# Designing a Minibinder Against a Flavobacterium Sorting Domain

The target is a T9SS type A sorting domain-containing protein from Flavobacterium sp. Every structure and every outcome below is computed: the changes in binding are predicted, not measured.

Target sequence: MKFVSDGGVTEAGWVATTSCTPSLGLEDAVYMDYSYYPNPVNGFVNITSKDAITAIQVFNVQGQLLYNSQLNDLATKVDMTAYATGTYLFKMKINNQTVNFKVVKL

Starting binder, the first reference: DGVSEREERRRVRVLRRFMRREGLRGFEPVLRFLRENPVSREAFIVAIKVADSPRELRRFVRAMVMRIMRELA

Predicted starting complex, target first:
């Protein structure tokens, strides 16, 4: 990534084709037993998980924190009705692990 | 979150390289802002993890940097 601008070929260490190593070296344990829907969303995004969700933070792409909830539930909803159209970045805590995903608001 | 001092330095180095590559001017004040603002730093980390391509990551980071520069003005 650092090495690939749109101006041409650069060092392979940043290219995803270098075998799934994260280009920026940010590694976390991978938690997979959750889901979120709908995406894209008009109103509420529903989030479910096998293990308890303990925190949810939502950022816009400008890096502003818009939602910050502490909880202990297997399912929750995040109200995005008033959010402007765009992409939103989610950080969740489940089973002491961080989970990240993005949702498009229509 | 319990991010170590070593990990923080690494994240700053990565951001510095990215900003130089993208031609973003005035990046030192942005780096200082991110060092001092854990919320914005966390947003940057999430963007890196969720972006589907280098192009998408560039869009996210540019939006974050532009906002930070407006706040520093």

## 1. V39I, K49D and M69L

Candidate 1 carries V39I, K49D and M69L. Together they appear to improve predicted binding to the target, and the candidate becomes the reference. Val39, on binder helix 3, touches target Leu65; Ile39 touches Leu65 and Phe59. Lys49, on the same helix, forms a salt bridge with target Asp28 and touches Asn100. Asp49 gives up that salt bridge but hydrogen-bonds to Asn100. Residue 69, on helix 4, has no lasting target contact in either form. The larger nonpolar surface of Ile39 may help it reach Phe59, but the three mutations arrive together, so none can be credited alone.

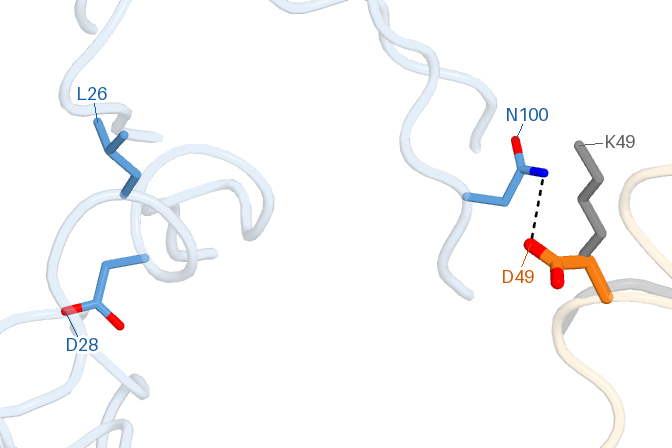
K49D, with target residues Leu26, Asp28 and Asn100 (old side chain gray, new one orange, target residues blue). In every panel, a dashed line is a polar contact in that particular model; the text goes by what most predictions agree on, which may be fewer bonds.

## 2. R11M, P29E, E42D and A73Q

If the reference is edited by R11M, P29E, E42D and A73Q, it is predicted to bind the target more strongly. All four are carried forward in the new reference. Only residue 42, on helix 3, meets the target. Glu42 touches Phe59 and forms a salt bridge with Lys91; the shorter Asp42 keeps the salt bridge and loses the Phe59 contact. Residues 11, 29 and 73 lie away from the interface before and after. The binder shifts slightly, but the contacts do not explain the gain.

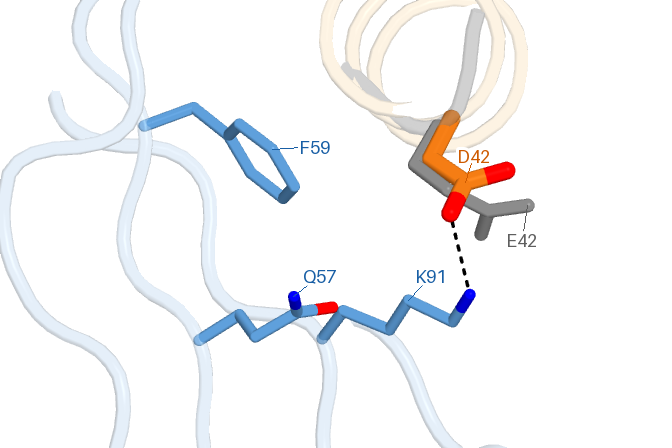
E42D, with target residues Gln57, Phe59 and Lys91 and the old binder laid onto the new pose.

## 3. V50H, D52S and A63Y

The V50H, D52S and A63Y mutations severely compromise predicted affinity for the target, and the reference stays. In the reference, Val50 on helix 3 lies against target Asn100, Phe101 and Lys102. Asp52, in the following loop, forms a salt bridge with Lys102, and Ala63 on helix 4 touches Val61 and Gln62. With all three replaced, the model no longer places the binder reliably, so the new contacts cannot be read. One plausible factor is that uncharged Ser52 cannot pair with Lys102 as Asp52 does.

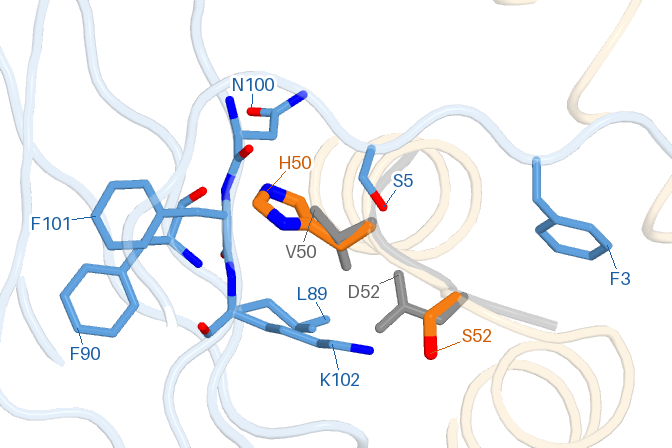
V50H and D52S laid onto the reference pose, near target residues Phe3, Asn100, Phe101 and Lys102.

## 4. G2P, V3M, E8Y and D42E

G2P, V3M, E8Y and D42E appear to have almost no effect on predicted binding to the target, so the reference is unchanged. Residues 2, 3 and 8, near the binder's start, have no lasting target contact in either version. Asp42 and Glu42 both form a salt bridge with target Lys91. Since both side chains are acidic, it is reasonable to infer that either length can serve here.

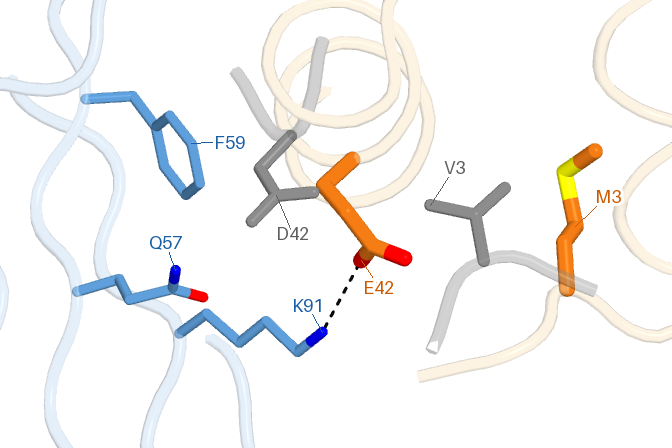
D42E and V3M, with target residues Gln57, Phe59 and Lys91.

## 5. V50A, E56T and L57M

If the reference is edited by V50A, E56T and L57M, it is predicted to bind the target far less strongly. The reference stays. Val50 covers Asn100, Phe101 and Lys102 of the target. On helix 4, Glu56 forms a salt bridge with Lys102 and Leu57 touches Phe3. The edited binder has no dependable modelled placement, so only the lost starting contacts can guide us. Ala50 offers less nonpolar surface and Thr56 carries no charge for Lys102; either may contribute, but the group does not separate them.

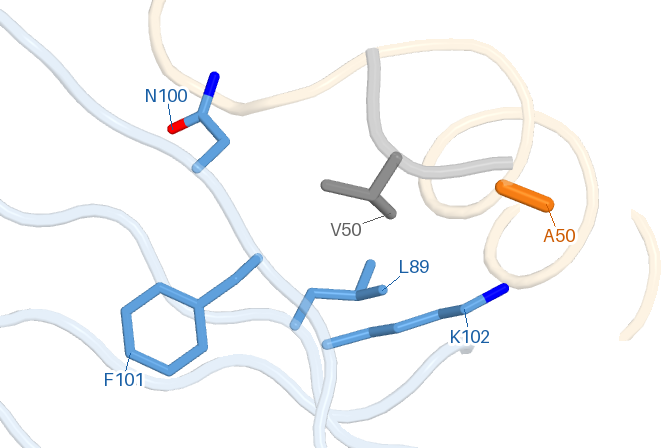
V50A laid onto the reference pose, with target residues Leu89, Asn100, Phe101 and Lys102.

## 6. D49F, R59Q and M64G

The D49F, R59Q and M64G mutations greatly reduce predicted affinity for the target, and the reference is kept. Asp49 hydrogen-bonds to target Asn100, while Arg59 on helix 4 only grazes Thr87. Met64, also on helix 4, lies against Val61, Gln62 and Gly63. The model finds no reliable placement for the edited binder. Glycine has no side chain to replace Met64's nonpolar contacts, which may be part of the problem.

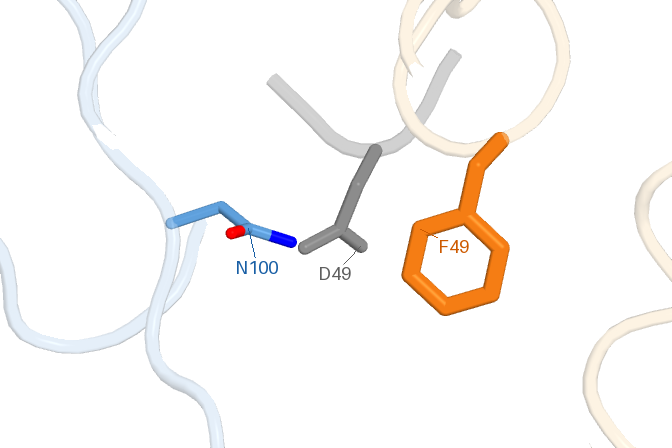
D49F laid onto the reference pose, with target residue Asn100.

## 7. I39T, V50I, S53N and R70H

I39T, V50I, S53N and R70H appear to impair predicted binding to the target severely, leaving the reference in place. Ile39 touches target Phe59 and Leu65; Thr39 keeps only Leu65. Ile50 keeps all of Val50's contacts and adds Leu89. Ser53 in the loop and Arg70 on helix 4 have slight contacts, with Phe3 and Gln62, that their replacements lose. Elsewhere, Asp49 loses its touch on Asn100 and Phe60 its touch on Leu89. Thr39 is more polar than Ile39, which may weaken the fit to Phe59, though the other mutations could matter as much.

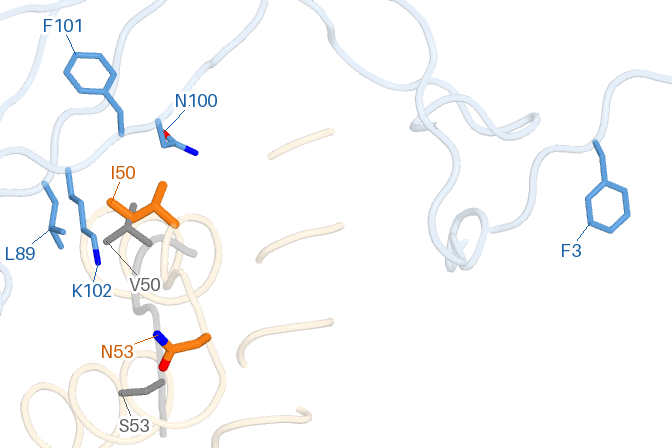
V50I and S53N, with target residues Phe3, Leu89, Asn100, Phe101 and Lys102.

## 8. R20E, I39V, D49S and R67F

If the reference is edited by R20E, I39V, D49S and R67F, it is predicted to bind the target about as strongly. The reference stays. Residue 20, on helix 1, has no lasting target contact. Val39 still touches Phe59 and Leu65, and Ser49 still hydrogen-bonds to Asn100. Arg67, on helix 4, hydrogen-bonds to the backbone of target Gln62; Phe67 loses that bond but still lies against Gln62 and Gln64. The backbone of Val50 gains a hydrogen bond to Lys102. These retained and added contacts may offset the loss.

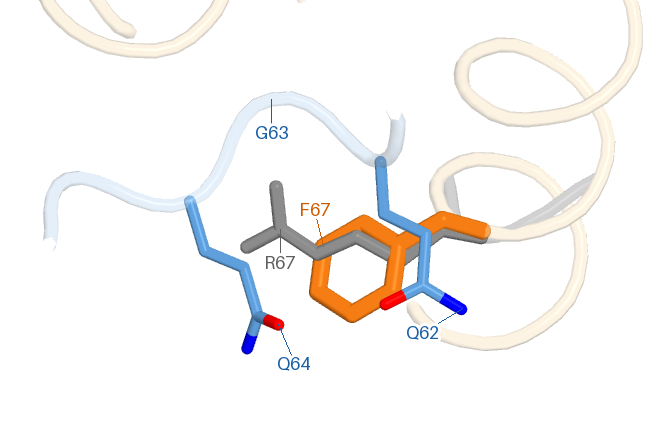
R67F, with target residues Gln62, Gly63 and Gln64.

## 9. A47L, D52L, P54M and M64L

The A47L, D52L, P54M and M64L mutations strongly compromise predicted affinity for the target. The reference is unchanged. Ala47 on helix 3 grazes Leu89, Asp52 pairs with Lys102, Pro54 on helix 4 touches Phe3, and Met64 covers Val61, Gln62 and Gly63. No trustworthy placement emerges for the edited binder. Nonpolar Leu52 cannot form Asp52's salt bridge, a likely cost among several possible ones.

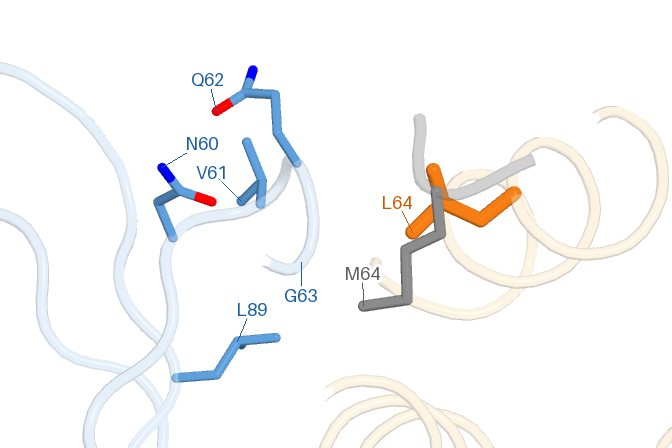
M64L, with target residues Asn60, Val61, Gln62, Gly63 and Leu89.

## 10. R10K, V50I, A51L and E56K

R10K, V50I, A51L and E56K appear to impair predicted binding to the target by a large margin, and the reference stays. Residue 10, on helix 1, makes no lasting target contact. Ile50 again adds Leu89 to Val50's contacts. Ala51, in the loop, touches Phe3, whereas Leu51 only grazes Leu89. Glu56 pairs with target Lys102, but Lys56 sits near it with the same positive charge. That repulsion probably hurts, although Ile39, Asp49 and Phe60 also lose contacts as the binder shifts.

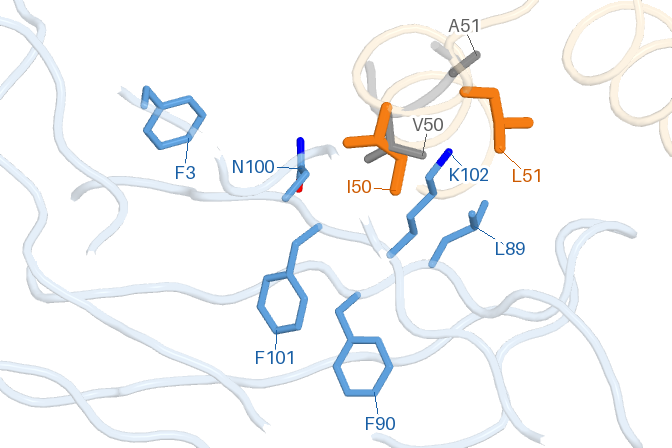
V50I and A51L, with target residues Phe3, Leu89, Asn100, Phe101 and Lys102.

## 11. R10D, A51V and S53L

If the reference is edited by R10D, A51V and S53L, it is predicted to bind the target much less strongly. The reference remains. Arg10 has no lasting target contact, Ala51 touches Phe3, and Ser53 meets Phe3 only lightly. The edited binder cannot be placed with any certainty. Val51 and Leu53 are both bulkier than the residues they replace, so crowding near Phe3 is possible, but the contacts do not settle the cause.

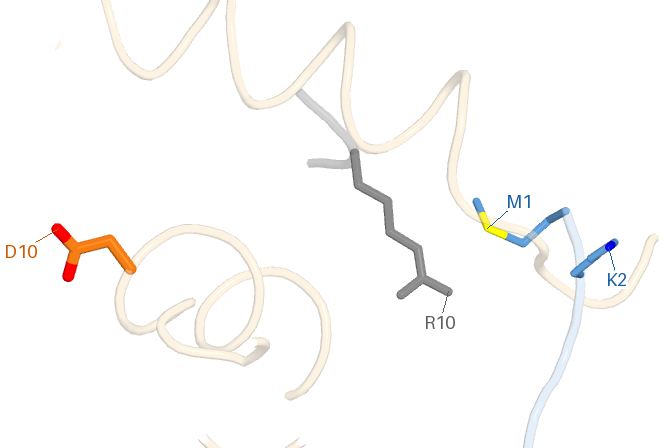
R10D laid onto the reference pose, with target residues Met1 and Lys2.

## 12. R10F, A43K, V50I and S53A

The R10F, A43K, V50I and S53A mutations sharply lower predicted affinity for the target, so the reference is retained. Ala43, on helix 3, sits against target Phe59 and Gly63. Val50 covers Asn100, Phe101 and Lys102, Ser53 grazes Phe3, and Arg10 is away from the interface. The model gives no dependable placement after the changes. Lys43 puts a long, charged side chain where a small nonpolar one had fitted, which may be hard to accommodate.

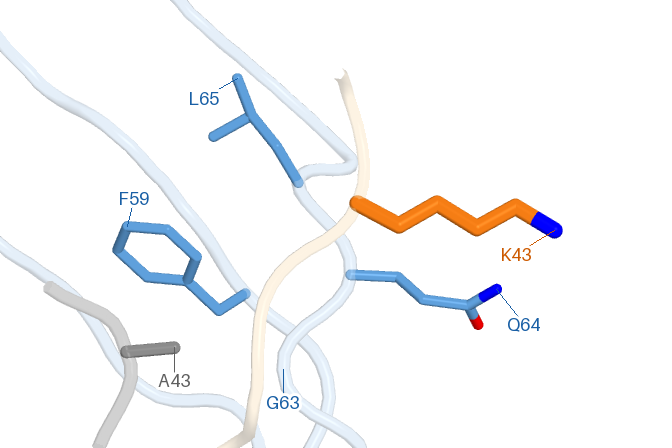
A43K laid onto the reference pose, with target residues Phe59, Gly63, Gln64 and Leu65.

## 13. S40T, D42A, R59G and A63E

S40T, D42A, R59G and A63E appear to impair predicted binding to the target severely, and the reference stays. In the reference, Ser40 grazes Gly63, Asp42 pairs with Lys91, Arg59 grazes Thr87, and Ala63 touches Val61 and Gln62. All four replacements lack lasting target contacts, and the binder adopts a different pose. Charged Glu63 is a poor match for nonpolar Val61, which may contribute, but the group cannot show which mutation displaces the binder.

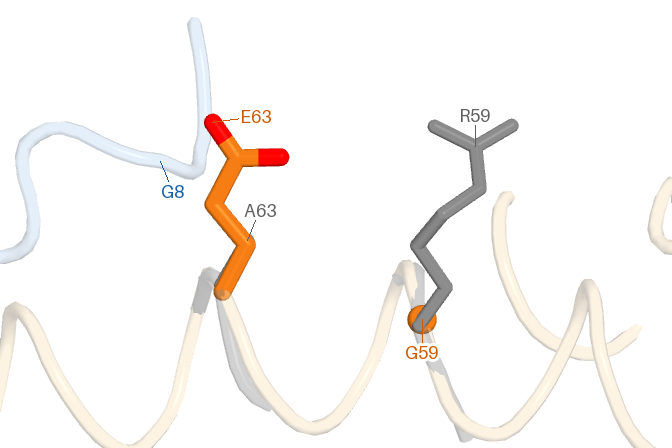
A63E and R59G, with target residue Gly8 and the old binder laid onto the new pose.

## 14. D42T, D49N and L57I

If the reference is edited by D42T, D49N and L57I, it is predicted to bind the target about equally well. The reference is unchanged. Thr42 loses the salt bridge with Lys91 but touches both Lys91 and Phe59. Asn49 keeps the hydrogen bond and contact with Asn100. Ile57 loses Leu57's contact with Phe3, and Phe60 no longer touches Leu89. The preserved contacts at 42 and 49 may compensate, suggesting that neither acid is strictly required.

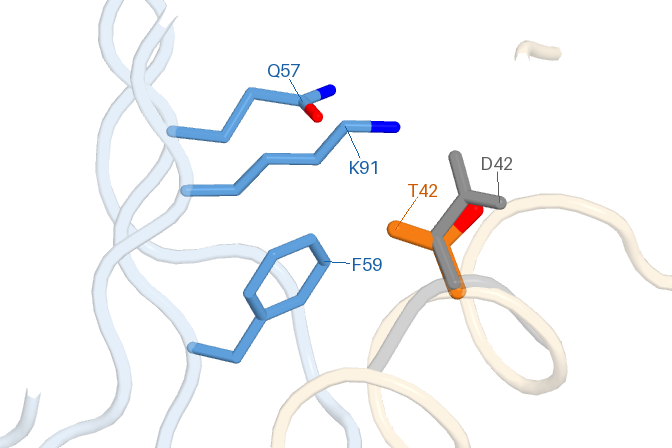
D42T, with target residues Gln57, Phe59 and Lys91.

## 15. I39F, L57Q, A63T and M64Y

The I39F, L57Q, A63T and M64Y mutations cause a large predicted loss of affinity for the target, and the reference stays. Phe39 keeps Leu65 but loses Phe59. Gln57 loses Phe3, while Thr63 retains Ala63's contacts with Val61 and Gln62. Tyr64 keeps Gln62 and Gly63 but not Val61. Contacts from Asp49 to Asn100 and from Phe60 to Leu89 also disappear. The shrinking nonpolar contact around Phe59 and Val61 is a plausible reason, shared among several changes.

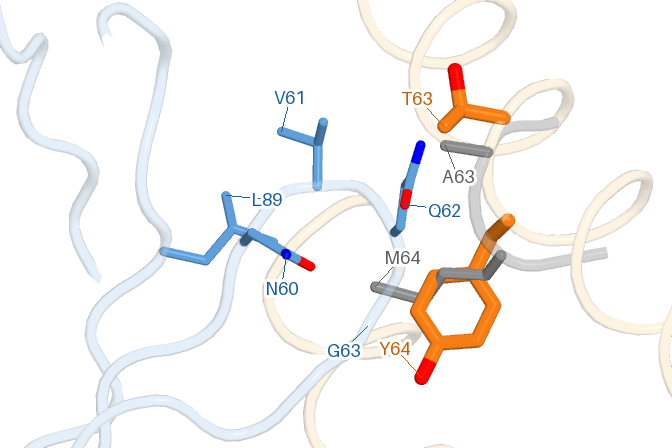
M64Y and A63T, with target residues Asn60, Val61, Gln62, Gly63 and Leu89.

## 16. I45M, D49K and R67F

I45M, D49K and R67F appear to have little effect on predicted binding to the target, so the reference is kept. Residue 45, on helix 3, has no lasting target contact. Lys49 loses the hydrogen bond to Asn100 but still touches it. Phe67 again gives up the bond to Gln62's backbone while staying against Gln62 and Gln64. Arg6 gains a salt bridge with Asp28, and the backbone of Val50 gains a hydrogen bond to Lys102. These gains may balance the losses.

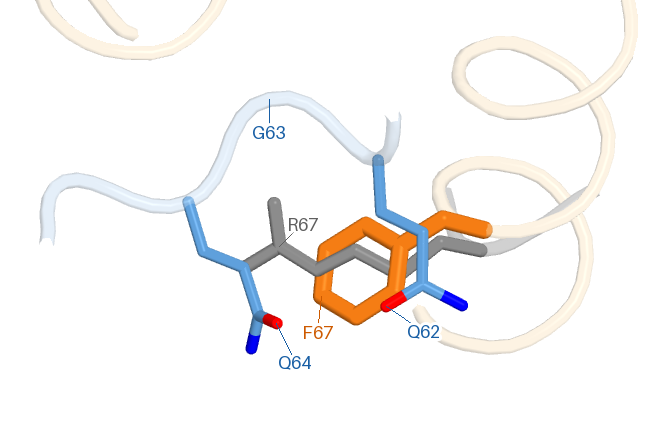
R67F in the company of I45M and D49K, with target residues Gln62, Gly63 and Gln64.

## 17. D49L, A63Q and M64Y

If the reference is edited by D49L, A63Q and M64Y, it is predicted to bind the target far less strongly. The reference stands. Asp49 hydrogen-bonds to Asn100, Ala63 touches Val61 and Gln62, and Met64 covers Val61, Gln62 and Gly63. The edited binder has no reliable modelled placement. Gln63 is larger and more polar than Ala63, so it may fit poorly beside Val61, but the mutations are not separated.

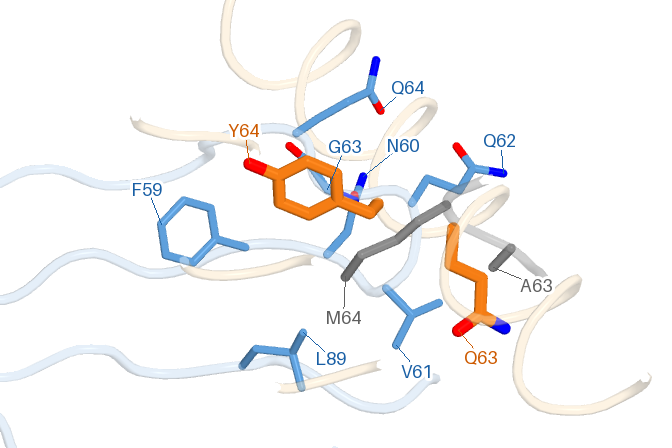
A63Q and M64Y laid onto the reference pose, with target residues Val61, Gln62, Gly63 and Leu89.

## The final design

The best design overall is candidate 2, which combines the mutations of the first two candidates. It is predicted to bind far better than the starting binder.

Final binder: DGVSEREERRMVRVLRRFMRREGLRGFEEVLRFLRENPISRDAFIVAIDVADSPRELRRFVRAMVMRILRELQ

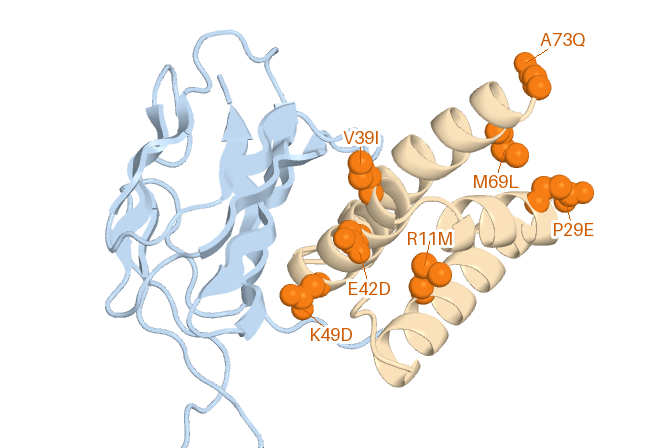
The whole final complex, with the target pale blue, the binder pale orange and the side chains that differ from the start shown as orange spheres.

## What this target wants from a binder

The predictions favor a nonpolar face on helices 3 and 4, bordered by acidic residues. At position 39, Ile or Val suits target Phe59 and Leu65; Thr and Phe appear only in groups that fare far worse. Val50 meets Asn100, Phe101 and Lys102, and groups replacing it with His, Ala or Ile all fare far worse, even where Ile adds a contact. Small Ala43 and Ala63, together with Met64, fit the surface around Phe59, Val61, Gln62 and Gly63. Every group altering them loses heavily, though none isolates one position. Val46 and Phe60 also touch the target, but neither is tested.

Near Lys102, the predictions favor keeping acidic Asp52 and Glu56, and avoiding a positive charge at 56. Small Ala51 and Ser53 are the safer choices beside Phe3, again on grouped evidence.

Other positions look more forgiving. Position 42 accepts Asp, Glu or Thr near Lys91. Position 49 accepts Asp, Ser, Asn or Lys beside Asn100, while Phe and Leu occur only in failing groups. Position 67 accepts Arg or Phe against Gln62 and Gln64. The prudent course is to vary these tolerant positions first, and to change the nonpolar core and the acids facing Lys102 one at a time.